Engineer: The target is a CxxC motif-containing protein from Clostridium.

Target sequence: MIDKLICTVCPTACKISITENKEGNYQVAGNRCEKGKNYAIQEIENPVRIFTTTINIKGGNIKRLPVRSKEPVSKSIVTDLVKPVKEIEINAPVKKGDIIIENILGLGIDIVASRSVNIDDNY

Starting minibinder: SKLRKVFGYVVFILELVIDMEDDKELKRIFRELMKMEKNPSPKALRKVALKTISGFKKVRGYVKDEDLKDDLRDGIVNLNDAVIILDEMIAQ

A model of the two together, with the target as the first chain:
């Protein structure tokens, strides 16, 4: 069986093919580096994702603040993060990297601002 | 519902980019997405998700903001997940 995926380790975005041999081992092709191979194997065994979305921000030069998980989270729980993040509203200003939600759902993972948002002069 | 959750997630991902970049195609896709808000279908949402993936790849190719490039990359990964979920719904 062949799985195909896009490596997100670097900007090259290698198109990786994965096949499982008769012994249950994975054969990986299309990666340009060892990190791409390791990424592909992890994707099959324990896929992780960066959770990213926007939240409402008041008084900013934009109305929505992009946020992300500081670390990758298991694909199986990523949709569970939507509700607690959706309920948050914050005030400008915010700097990139500021913790928006500490230890979301008790998972040991912070949700951080992925952009700075300045106060809107006309607010 | 699972379809409603996927719809909301596609909206959130697309909103991220259209709030940061004035791209006419992505804004048109967003309007198409919001037209199905009251009664989404797996087939219609899948088509929009694929258009969004294509649009993200195009925008990622011309923007200079490295943070936005990372958001587009992560958005594409998450949109591909949404397409997989929608394919499973359609196959049922």
């Amino acid at each position: 069986m062949i799985d195909k995926l896009i490596c997100t380790v670097c900007p090259t975005a290698c198109k990786i093919s994965i096949t499982e041999n008769k012994e249950g081992n994975y054969q990986v092709a299309g990666n340009r580096c060892e990190k791409g191979k390791n990424y592909a194997i992890q994707e099959i065994e324990n896929p992780v994702r960066i959770f990213t979305t926007t939240i409402n921000i008041k008084g900013g030069n934009i109305k929505r603040l992009p946020v992300r998980s500081k670390e990758p989270v298991s694909k199986s729980i990523v949709t569970d993060l939507v509700k607690p993040v959706k309920e948050i509203e914050i005030n400008a200003p915010v700097k990139k990297g500021d913790i928006i939600i500490e230890n979301i759902l008790g998972l040991g993972i912070d949700i951080v601002a992925s952009r700075s948002v300045n106060i809107d002069d006309n607010y | 519902s699972k379809l409603r959750k996927v719809f909301g997630y596609v909206v959130f991902i697309l909103e991220l980019v259209i709030d940061m970049e004035d791209d006419k195609e992505l804004k048109r896709i967003f309007r198409e997405l919001m037209k199905m808000e009251k009664n989404p279908s797996p087939k219609a949402l899948r088509k929009v998700a694929l258009k969004t993936i294509s649009g993200f790849k195009k925008v990622r190719g011309y923007v200079k903001d490295e943070d936005l490039k990372d958001d587009l990359r992560d958005g594409i990964v998450n949109l591909n997940d949404a397409v997989i979920i929608l394919d499973e719904m359609i196959a049922q």

Analyst: All structures and binding effects here are predicted from computer models of the interface, not measured.

Engineer: Binder Asp19 rests against target Arg64. Would D19E hurt the binder's grip?

Analyst: No, predicted binding holds steady. The longer glutamate keeps the charge and still meets Arg64. The starting design remains the reference, the best so far, on which each new design is built and against which it is judged.

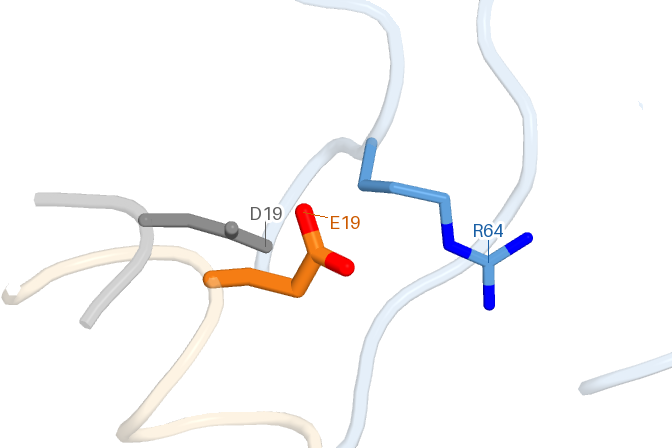
D19E beside target Arg64, with the old side chain gray, the new one orange and target residues blue. Throughout, dashed lines are the polar contacts of just the one model drawn; the text goes by what most predictions agree on, which may be fewer bonds.

Engineer: Binder Glu15 forms a salt bridge with target Arg64. Is E15F likely to hurt the interaction?

Analyst: Yes, it is predicted to. No reliable pose emerges, but phenylalanine cannot pair with arginine's charge, which may explain the loss.

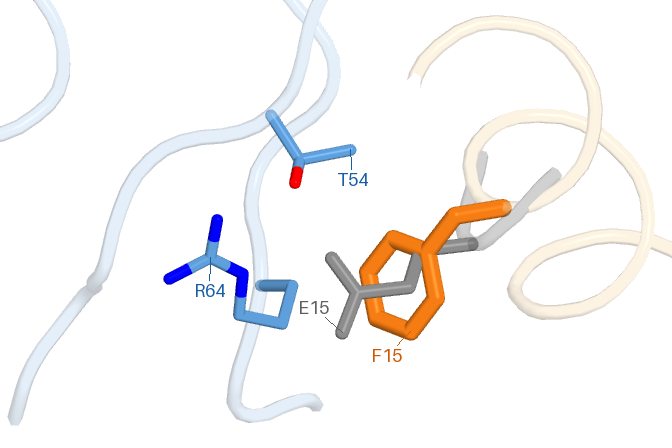
E15F with target Thr54 and Arg64.

Engineer: Binder Met20 lies against target Pro66. If M20E were made, would it lose grip?

Analyst: Yes, its modelled grip loosens. The new contacts are uncertain, though a charged group is probably a poor replacement for methionine against proline's nonpolar ring.

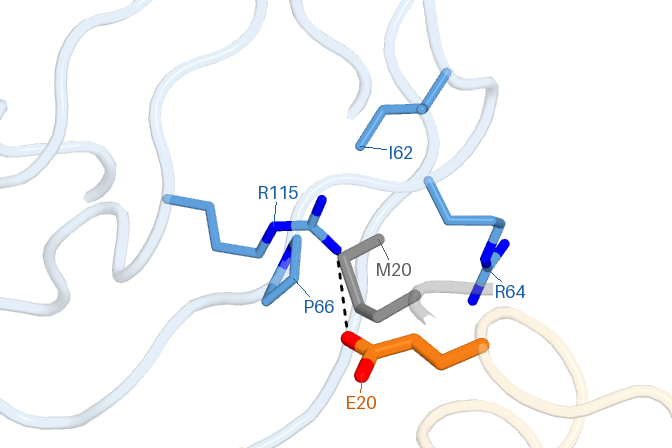
M20E with target Ile62, Arg64, Pro66 and Arg115.

Engineer: Binder Leu16 contacts target Thr52, Thr53, Thr54 and Pro66, while binder Leu68 grazes target Arg115. What's the verdict on L16S+L68W?

Analyst: Indifferent: no real predicted change. Serine retains Thr53 and Thr54, with a backbone hydrogen bond to the latter, and tryptophan only brushes Thr54 and Arg115. Binder Asp74 gains a salt bridge to target Arg68 as binder Asp71 loses one to Arg115, so gains and losses may cancel.

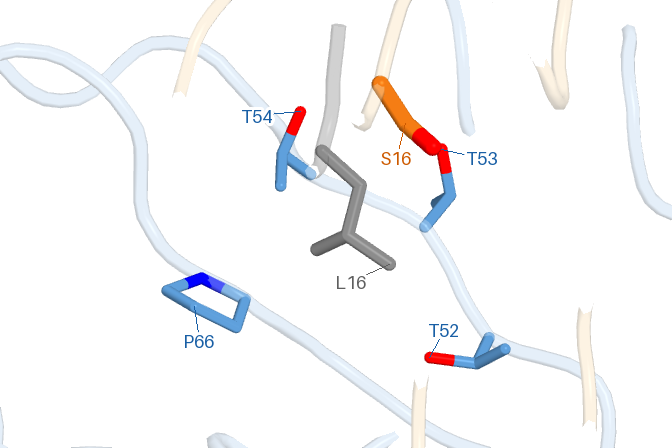
L16S with target Thr52, Thr53, Thr54 and Pro66.

Engineer: Binder Phe12 touches target Thr53, Val82 and Lys86. Does F12H enhance binding?

Analyst: No, predicted binding is about the same. The pose is too uncertain to say what histidine touches.

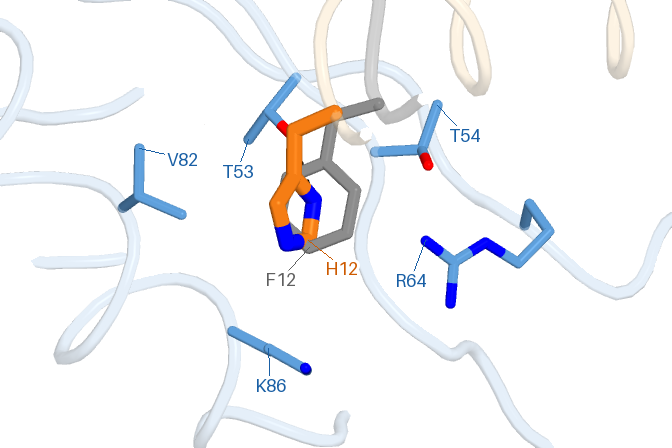
F12H with target Thr53, Val82 and Lys86.

Engineer: Would L16K, replacing the leucine against the target's three threonines and Pro66, hurt the grip?

Analyst: Yes, it is expected to weaken binding. There is no dependable pose, but burying a charge against that uncharged patch could be costly.

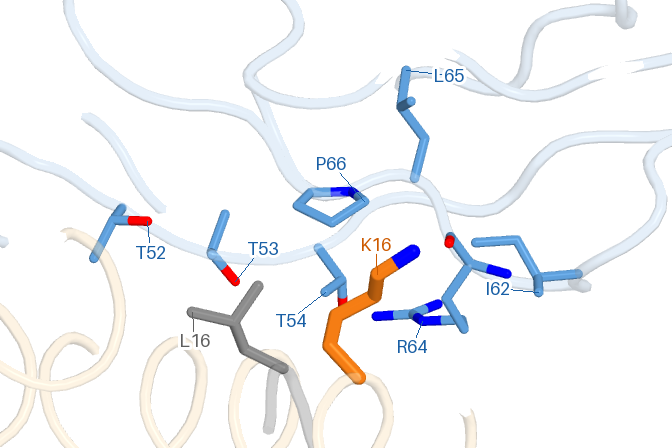
L16K laid onto the reference pose, with target Thr52, Thr53, Thr54 and Pro66.

Engineer: Binder Asp65, in a loop, skims target Arg115, and binder Asp71 forms a salt bridge with it. Is D65N+D71L likely to hurt?

Analyst: Yes, the prediction is weaker binding, with the pose unresolved. Removing two negative charges near an arginine may be responsible, though neither substitution can be blamed alone.

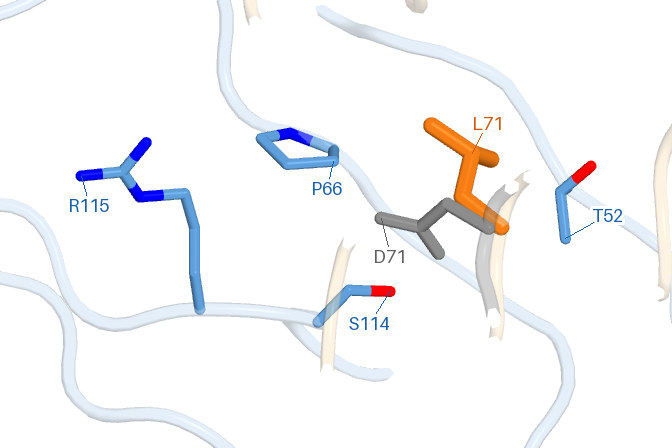
D71L with target Thr52, Pro66, Ser114 and Arg115.

Engineer: Binder Leu68 only just reaches target Arg115. Would an L68E design lose grip?

Analyst: No, its computed grip stays about the same. Glutamate also makes only glancing contact, apparently too little to exploit the opposite charge. The starting design is still the reference.

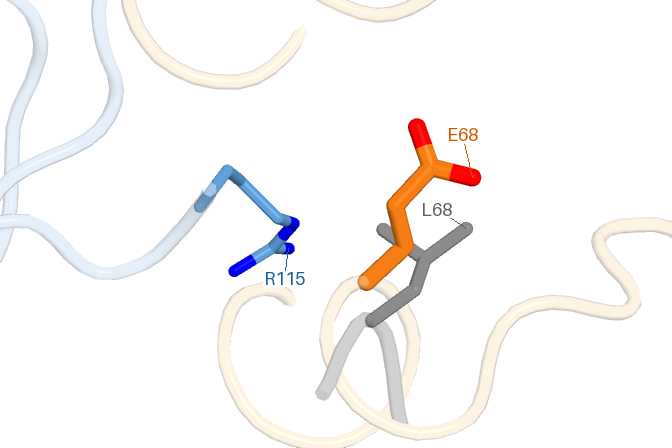
L68E with target Arg115.

Engineer: What's the verdict on L16Y, again replacing the leucine against target Thr52 to Thr54 and Pro66?

Analyst: Favorable: much stronger predicted binding, and this becomes the reference. Tyrosine keeps Thr52, Thr53 and Pro66, reaches target Val67 and hydrogen-bonds to target Ser114. Binder Glu15 and Asp19 now engage Thr54, although binder Asp71 loses its bridge to target Arg115. The ring probably fills the site better while placing its hydroxyl beside a polar partner.

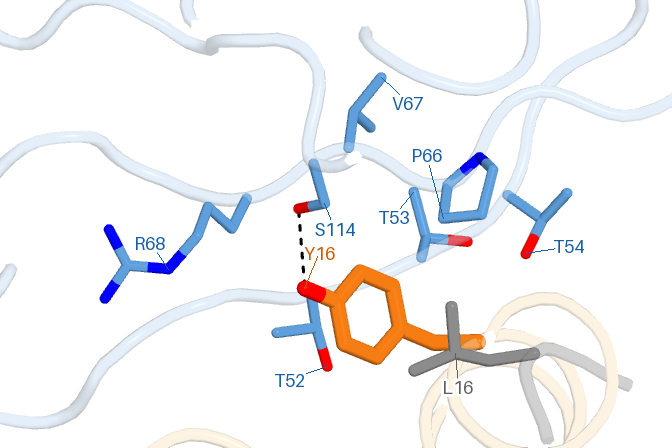
L16Y with target Thr52, Thr53, Pro66, Val67 and Ser114.

Engineer: Y16F removes the hydroxyl that bonds to target Ser114. Does it enhance binding?

Analyst: No, it reduces predicted binding. Phenylalanine touches target Thr53, Thr54 and Pro66 but gives up Thr52, Val67 and Ser114, and binder Glu15 loses contacts with Thr54. The hydroxyl seems to help seat the ring, so Tyr16 stays.

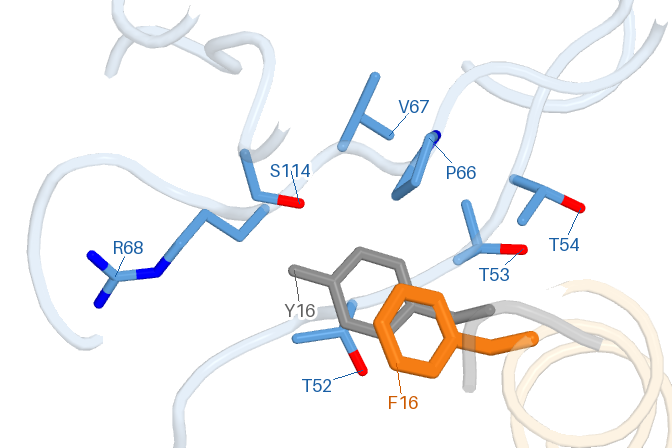
Y16F with target Thr53, Thr54, Pro66, Val67 and Ser114.

Engineer: Would F12T, removing the ring against target Thr53, Val82 and Lys86, hurt the grip?

Analyst: No, it is predicted to improve it. Threonine keeps Thr53 and Val82 and hydrogen-bonds to the backbone of target Thr52. A smaller side chain may fit more easily beside this strand. The reference now carries F12T+L16Y.

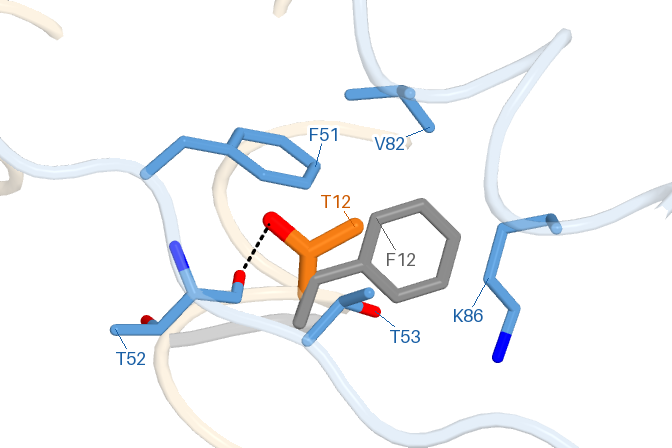
F12T with target Thr52, Thr53, Val82 and Lys86.

Engineer: Binder Met36, on helix 2, makes no lasting contact with the target. Is M36Q likely to hurt?

Analyst: No, the modelled interaction stays much the same. Glutamine finds no consistent partner either, as expected away from the interface.

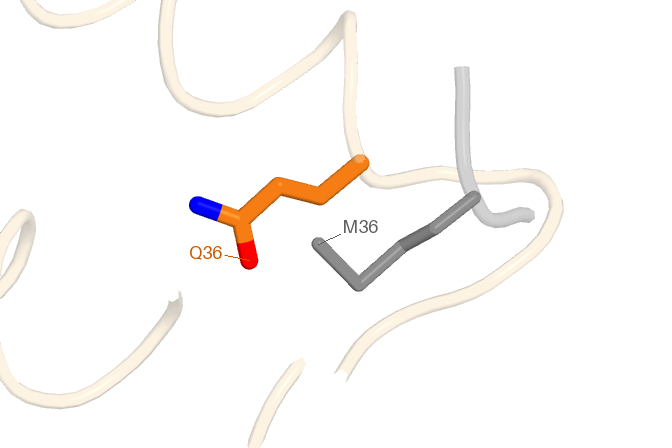
M36Q, with no target residue near enough to draw.

Engineer: Binder Tyr9 lies along target Val78, Thr79 and Val82. If Y9L were made, would it lose grip?

Analyst: Yes, its predicted grip loosens. Leucine touches the same helical residues, so those contacts don't explain it. Hydrogen bonds from binder Thr12 and Glu15 to the target strand rearrange, which hints that tyrosine helps position the binder's first helix.

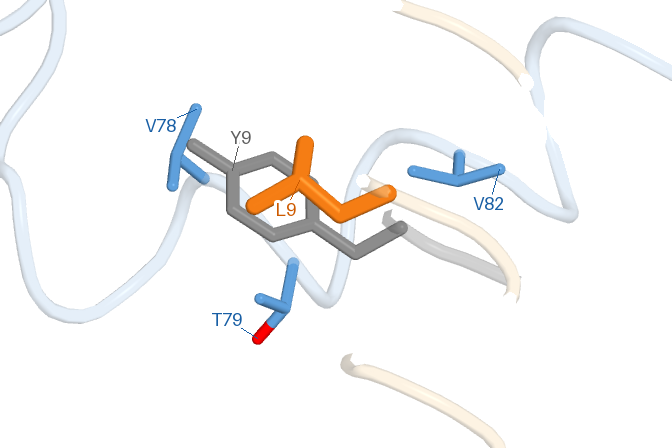
Y9L with target Val78, Thr79 and Val82.

Engineer: Binder Asp67 forms a salt bridge with target Lys96, and binder Asp81 with target Arg49 and Lys75. What's the verdict on D67Q+D81Y?

Analyst: Unfavorable: far weaker predicted binding. Glutamine merely grazes target Arg68, while tyrosine meets target Lys75 and Val78 and bonds to the Lys75 backbone. The pose shifts, and binder Arg73 lets go of target Thr8. The lost salt bridges are the likely cause, but the two substitutions can't be separated.

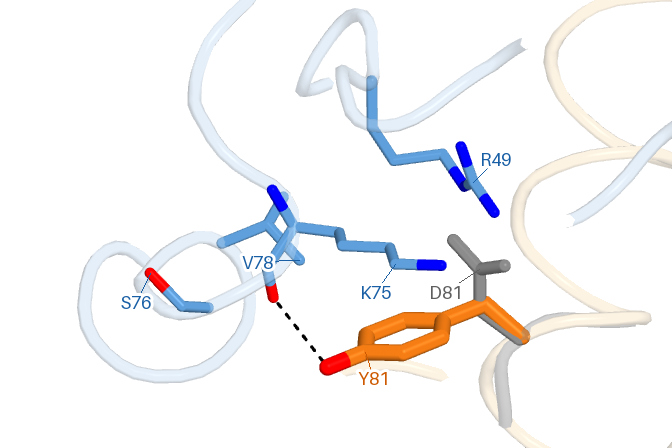
D81Y, with the old binder laid onto the new pose, beside target Arg49, Lys75, Ser76 and Val78.

Engineer: Binder Thr12 bonds to the target's Thr52 backbone and touches Thr53 and Val82. Binder Asp19 now has a hydrogen bond to target Thr54, a salt bridge to Arg64 and a backbone hydrogen bond with Arg115. Does T12A+D19Y enhance binding?

Analyst: Yes, it enhances predicted binding, and both substitutions join the reference. Alanine keeps Thr53 and Val82, so the Thr52 bond appears dispensable here. Tyrosine spreads over target Ile62, Arg64 and Pro66, and the backbone bond with Arg115 persists. Broader nonpolar contact may outweigh the lost polar pairings, though neither substitution earns the credit alone.

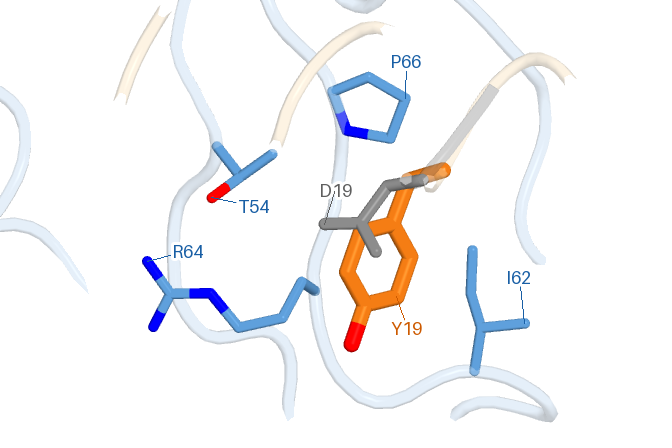
D19Y with target Thr54, Ile62, Arg64 and Pro66.

Engineer: Would Y19H, shrinking the ring that covers target Ile62, Arg64 and Pro66, hurt the grip?

Analyst: No, binding is expected to hold steady. Histidine trades Ile62 for target Thr54 and keeps the other contacts, suggesting that either ring serves. The reference keeps Tyr19.

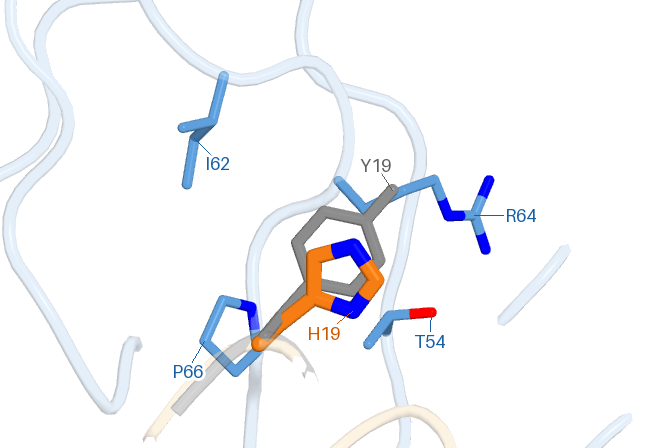
Y19H with target Thr54, Ile62, Arg64 and Pro66.

Engineer: Which design is best overall?

Analyst: The one carrying F12A+L16Y+D19Y relative to the start. It is predicted to bind far better than the starting design, with a confidently modelled interface.

Its sequence: SKLRKVFGYVVAILEYVIYMEDDKELKRIFRELMKMEKNPSPKALRKVALKTISGFKKVRGYVKDEDLKDDLRDGIVNLNDAVIILDEMIAQ

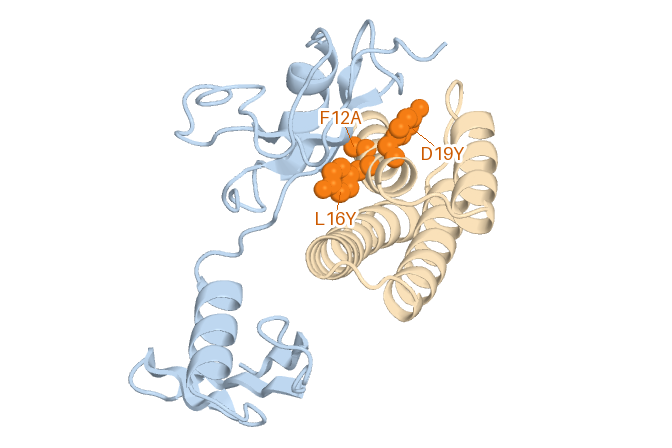
The whole final complex, target pale blue and binder pale orange, with side chains that differ from the start as orange spheres.

Engineer: What does this target want from a binder?

Analyst: The predictions favor an interface carried by binder helices 1 and 4. On helix 1, the clearest preference is tyrosine at 16, lying against the target's strands and bonding to its Ser114. Around it, they favor tyrosine at 9, a small side chain at 12, glutamate at 15 for target Arg64, and methionine at 20 for target Pro66. With alanine at 12, either tyrosine or histidine suits 19.

On helix 4, they favor keeping the acids: binder Asp67 pairs with target Lys96, binder Asp71 with target Arg68 in the final model, and binder Asp81 with target Arg49 and Lys75. Binder Arg73, Asp74, Val77 and Asn78 contact the target's loops at Thr8, Arg49 and Ile50, but their preferences are untested.

The predictions argue against lysine or phenylalanine at binder position 16, leucine at 9, phenylalanine at 15 and glutamate at 20. They also disfavor stripping acids from helix 4 and its neighboring loop, though that evidence comes only from paired substitutions.